A binder at this site on the anti-anti-sigma factor from Azoarcus has to satisfy two kinds of surface at once. One is a strand, whose backbone needs well-aligned hydrogen-bond partners. The other is the neighbouring helical face, where hydrophobic side chains lie among polar and charged ones that are costly to bury unpaired. The structures and effects described here come from a structural model, so they are plausible predictions that no experiment has checked.

Target sequence: MSHPADTDQPDAEDRLRVALTGDVDIYAAETLKAQLLDQLLRTRVLELDLAEVSLIDTAGMQILVLLKRTAEREGRELRLSQHSATAAEAIQFLGLGPFFGDPLPIQPQWT

Starting nanobody: QVQLVESGGGLVQPGRSLRLSCAASGYTLSDKNTAWYRQAPGKQRELVASINSAGVGIYADSVKGRFTISRDNGKNTVYLQMNSLKPEDTAVYYCNVDVGKYWGQGTQVTVSS

Residues are numbered sequentially along each chain, without an antibody numbering scheme. At the start, the binder's CDR2 runs along the target strand, with G57 and Y59 pairing backbone to backbone with target T21 and A19. Binder A54, V56 and I58 cover a hydrophobic patch that includes target V18, A28, L32 and L36. From the framework, D61 and K64 form salt bridges with target R17 and D49, while V99 in CDR3 rests on target A34 and D38.

Every swap is in the binder. Each mutant is built on and compared with the template, meaning the best design so far.

## Mutant 1: S53R

S53R ranks far lower than the starting design. The CDR2 serine only grazes target T31, and with arginine there the model finds no reliable placement for the binder. A long, charged side chain may be hard to accommodate beside the helix, but there are no new contacts to confirm this.

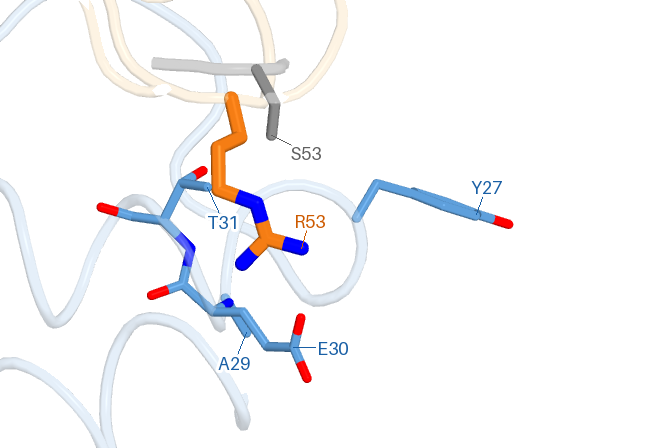
S53R laid onto the template's pose near target Y27, E30 and T31, with the old side chain gray, the new one orange and target residues blue. Only one of the repeated predictions is pictured each time, with dashes for its possible hydrogen bonds; the description keeps to bonds found in a majority of the models.

## Mutant 2: G57I

G57I is predicted to bind much worse. In the template, G57 hydrogen-bonds through its backbone to target T21, whereas the mutant has no dependable binding arrangement. Isoleucine branches right next to the backbone, which might crowd this close approach.

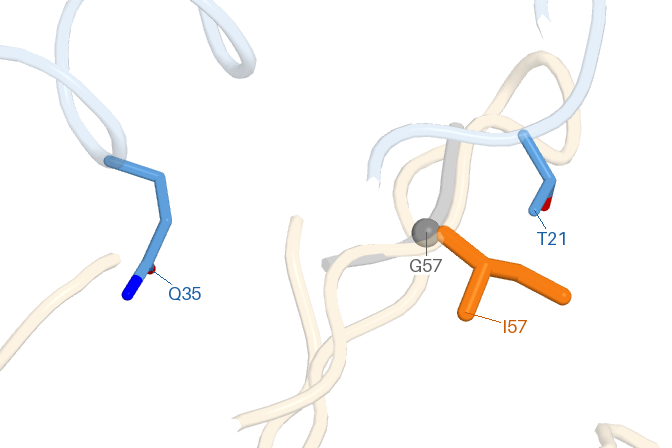
G57I with target T21 and Q35.

## Mutant 3: N33T

N33T, in CDR1, brings a predicted loss. The asparagine lies at the edge of contact with target T31 and Q35, and the threonine packs against Q35. That looks like a closer fit, so the contacts do not explain the result.

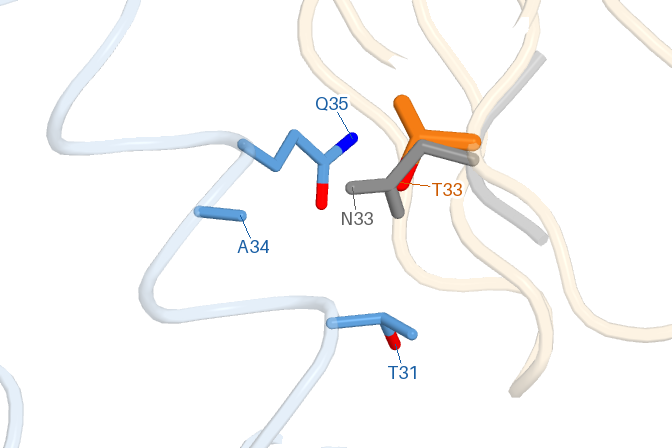
N33T beside target T31, A34 and Q35.

## Mutant 4: N52S

N52S is predicted to bind more tightly and becomes the template. The CDR2 asparagine only skims target A28, T31 and L32. Serine packs against L32, and nearby binder A54 gains contact with target Y27. The shorter side chain probably lets the loop settle against the helix without holding an amide beside a hydrophobic patch.

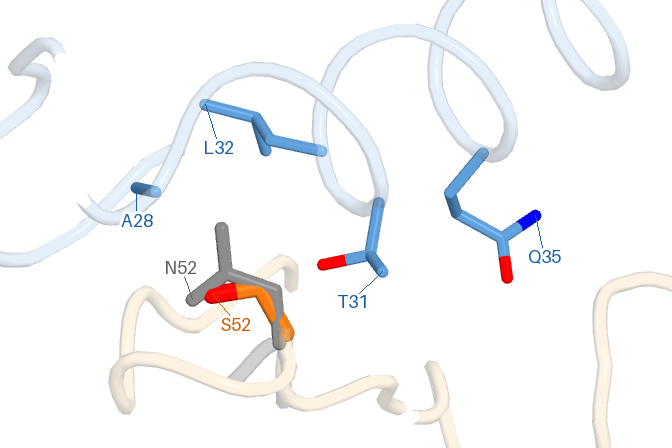
N52S among target A28, T31, L32 and Q35.

## Mutant 5: V56P/V99L

V56P/V99L ranks far below the N52S template. Binder V56 had covered target V24, A28 and L32, and V99 had covered target A34, Q35 and D38. The mutant cannot be placed with confidence. Proline could distort CDR2, or leucine could be too long for its spot on the helix, and the pair does not tell us which.

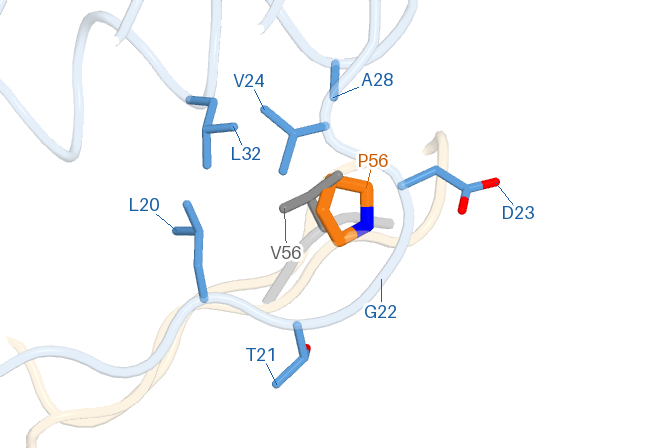
V56P with target residues including V24, A28 and L32.

## Mutant 6: N33T

N33T, now on the N52S template, is predicted to bind more weakly. Here the asparagine packs against target T31 and hydrogen-bonds to Q35. Threonine bonds to T31 and its backbone instead, keeping only packing with Q35. The bond to Q35 may be worth more than its replacements, although that would not account for the earlier loss with this swap.

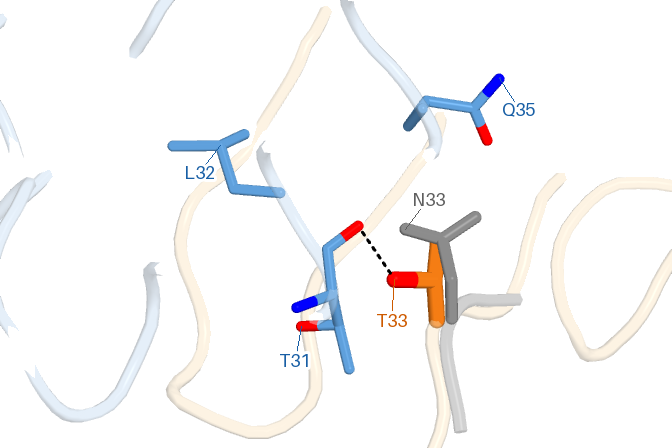
N33T near target T31, L32 and Q35.

## Mutant 7: V99T/G100L

V99T/G100L gives a large predicted loss. Threonine keeps the valine's contact with target A34 but gives up Q35 and D38. Leucine, replacing a glycine that hardly reaches target H3, lies against D38 with nothing to offer its charge.

In CDR2, S53 loses its backbone hydrogen bond to target T31, and A54 and Y59 lose their packing on target Y27 and T21. These CDR3 swaps seem to shift the wider interface, though neither can be blamed alone.

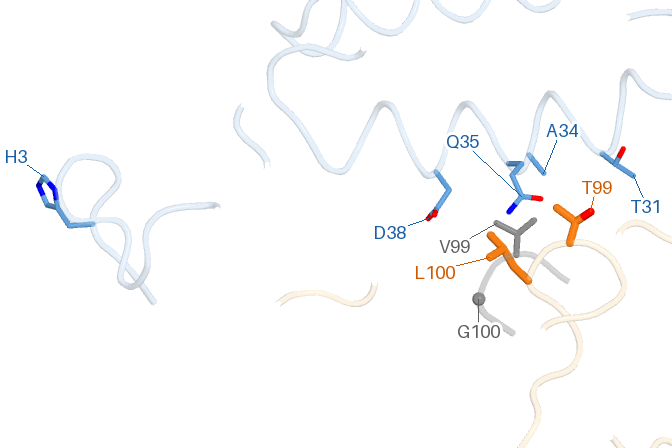
V99T/G100L with target H3, A34, Q35 and D38.

## Mutant 8: S53R

On the N52S template, S53R ranks lower. The serine here hydrogen-bonds to target T31 through both its backbone and its hydroxyl. Arginine keeps the backbone bond but trades the other for one to the backbone of target Y27. Binder V56 and I58 pick up contacts with target D23 and L20, which do not compensate. A short hydroxyl side chain appears to suit T31 better than a long, flexible one.

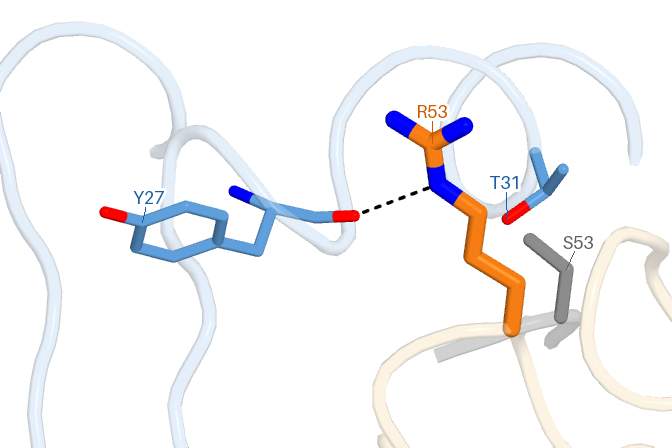
S53R beside target Y27 and T31.

## Mutant 9: G57P

G57P is predicted to bind far more weakly, and the model settles on no convincing complex. Glycine pairs with the backbone of target T21. Proline has no backbone NH to donate and its ring restricts the chain, so it probably disrupts that pairing.

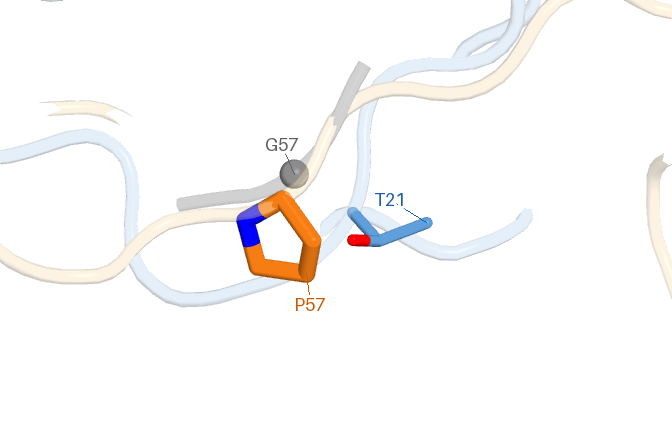
G57P laid onto the template's pose at target T21.

## Mutant 10: S50Y

S50Y ranks much lower. This CDR2 serine sits against target Q35, and the tyrosine mutant has no trustworthy placement. The likely cause is a lack of room for an aromatic ring where the binder meets the helix.

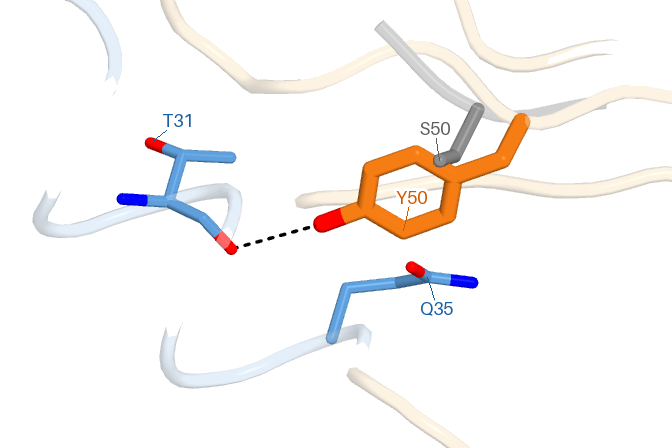
S50Y with target T31 and Q35.

## Mutant 11: G57M/G100R

G57M/G100R is predicted to bind better, and both swaps join N52S in the template. Methionine preserves the backbone pairing with target T21 and packs against that residue, although glycine's additional hydrogen bond to it goes. Unlike isoleucine, methionine is unbranched, which may help it fit. Binder V56 gains contact with target L20, while Y59 loses its contact with T21.

R100 reaches target D38 and R42, which the glycine did not. It forms a salt bridge with D38, at the price of lying near the positive charge of R42. An unfavorable approach between binder K64 and target R17 also disappears. Either swap, or both, could be responsible for the gain.

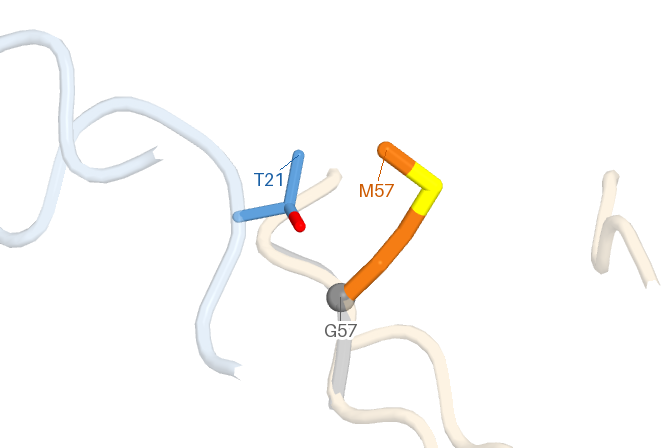
G57M against target T21.

## Mutant 12: S53H/V99E

S53H/V99E comes out as a large predicted loss. Histidine gives up the serine's hydrogen bonds to target T31 and only brushes Y27 and T31. Glutamate still touches target A34 and Q35 but leaves D38, plausibly because both are negative. Binder N33 and L47 also lose their hold on target Q35, and new bonds from N33 and Y37 to target T31 and Q39 do not make up for it. Both swaps are reasonable suspects.

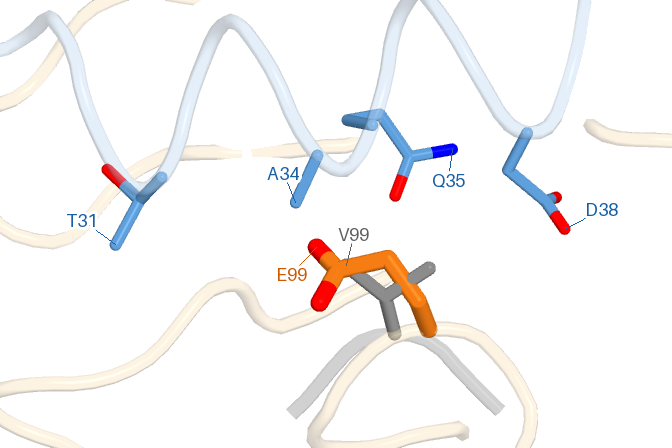
V99E near target T31, A34, Q35 and D38.

## Mutant 13: M57A/V99I

M57A/V99I is predicted to bind far worse. Alanine keeps the backbone pairing with target T21 but loses the methionine's packing, and binder V56 slips off target L20. Isoleucine touches target A34, Q35 and D38, just as valine does. The lost packing may matter, but these modest changes do not explain so large a drop, and an effect of the bulkier isoleucine cannot be excluded.

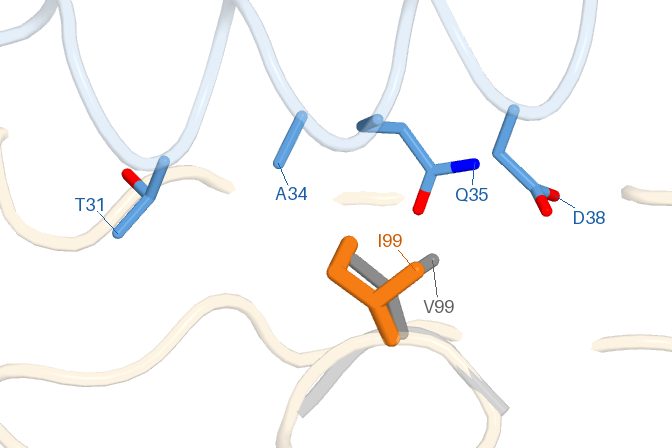
V99I by target A34, Q35 and D38, with the old binder laid onto the new pose.

## Mutant 14: S53T/R100I

S53T/R100I ranks far lower, with no reliable model of the complex. Isoleucine cannot form the arginine's salt bridge to target D38. Threonine retains a hydroxyl, but its extra methyl could disturb the serine's hydrogen bonds to target T31. Their separate effects remain unknown.

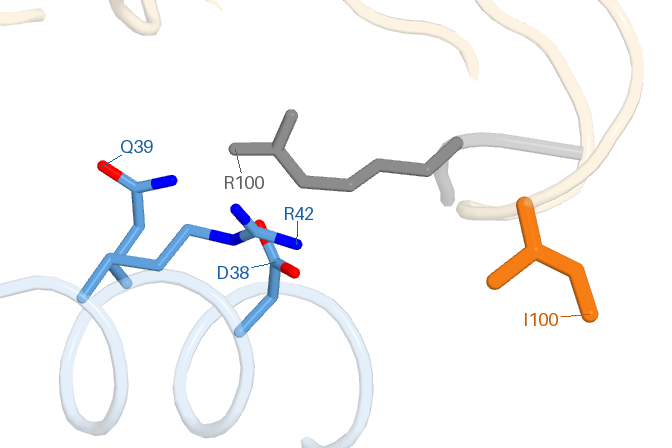
R100I laid onto the template's pose beside target D38, Q39 and R42.

## Mutant 15: S52Y

S52Y is predicted to bind more weakly. In this template the serine only lightly touches the helix, whereas tyrosine packs against target T31, L32 and Q35. However, binder S53 loses its hydrogen bonds to T31 and S50 loses contact with Q35, even as V56 gains target D23. The ring seems to win its contacts by displacing its neighbours, consistent with the earlier preference for serine over asparagine.

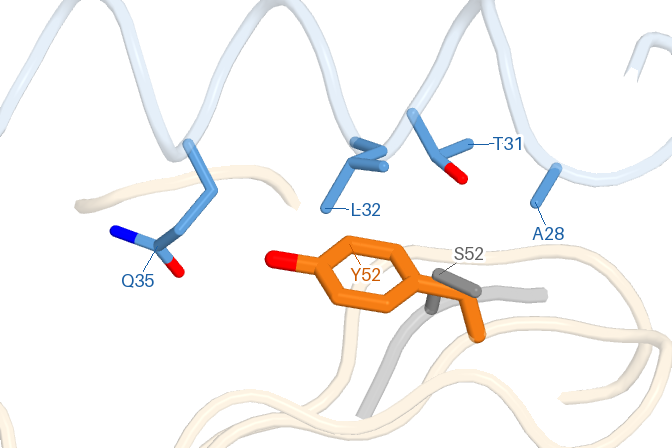
S52Y among target A28, T31, L32 and Q35.

## Mutant 16: I58L

I58L ranks about level with the template and is not kept. Leucine covers target L20, L32, Q35 and L36 as isoleucine does, but misses V18. Binder S52 gains packing on target L32 while V56 loses L20. This hydrophobic patch appears to accept either side-chain shape.

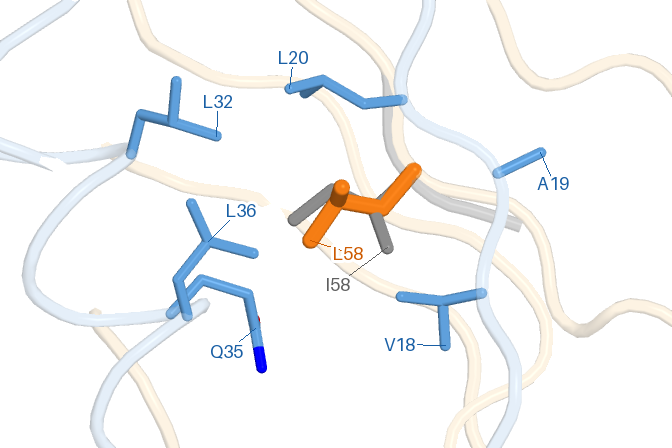
I58L with target V18, L20, L32, Q35 and L36.

## Mutant 17: A54G

A54G yields a predicted gain and is kept. Removing the methyl loses most of this position's packing on target Y27 and A28, and binder V56 loses target L20. In return, binder S52 packs against target L32, while S53 packs against T31 and hydrogen-bonds to the backbone of Y27. Glycine's small size and backbone freedom probably let these neighbours sit closer to the helix.

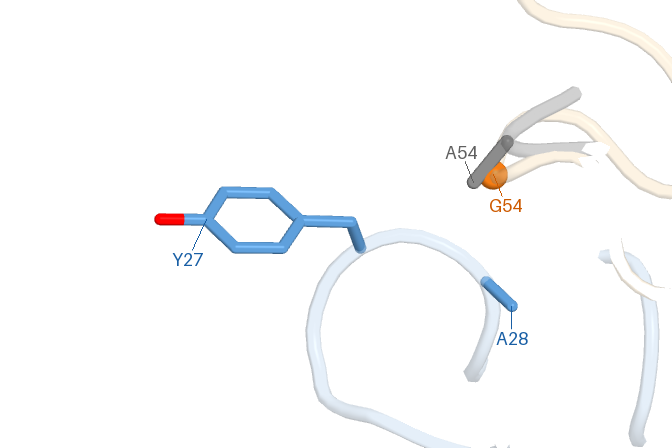
A54G beside target Y27 and A28.

## The resulting design

The best design carries N52S/A54G/G57M/G100R. It ranks far higher than the starting nanobody, and its interface is modelled with confidence.

Final sequence: QVQLVESGGGLVQPGRSLRLSCAASGYTLSDKNTAWYRQAPGKQRELVASISSGGVMIYADSVKGRFTISRDNGKNTVYLQMNSLKPEDTAVYYCNVDVRKYWGQGTQVTVSS

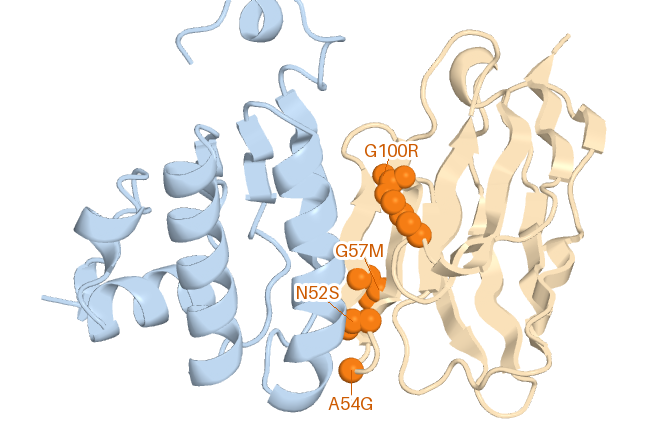
The whole final complex, with the target pale blue, the binder pale orange and side chains that differ from the start as orange spheres.

## What this target wants

Along the target strand, the predictions favor backbone pairing from binder positions 57, 59 and 61 to target T21, A19 and R17. Methionine fits at 57, whereas isoleucine and proline fare badly. Binder D61 and K64 add salt bridges to target R17 and D49, though neither is varied here. The hydrophobic patch around target L32 is served by V56 and by isoleucine or leucine at 58.

Against the helix, the predictions favor small residues in CDR2: serine at 50 facing target Q35, serine at 52 on L32, serine at 53 bonding to T31, and glycine at 54. Asparagine is preferred to threonine at 33, where it joins binder Y37 in hydrogen-bonding to target Q35. In CDR3, valine at 99 and an arginine at 100 paired with target D38 are the best-supported choices, though these positions only ever change alongside another swap.

The predictions argue against bulky side chains at 50, 52 and 53, and against any swap that adds contacts of its own while pulling its neighbours away from target T31 and Q35.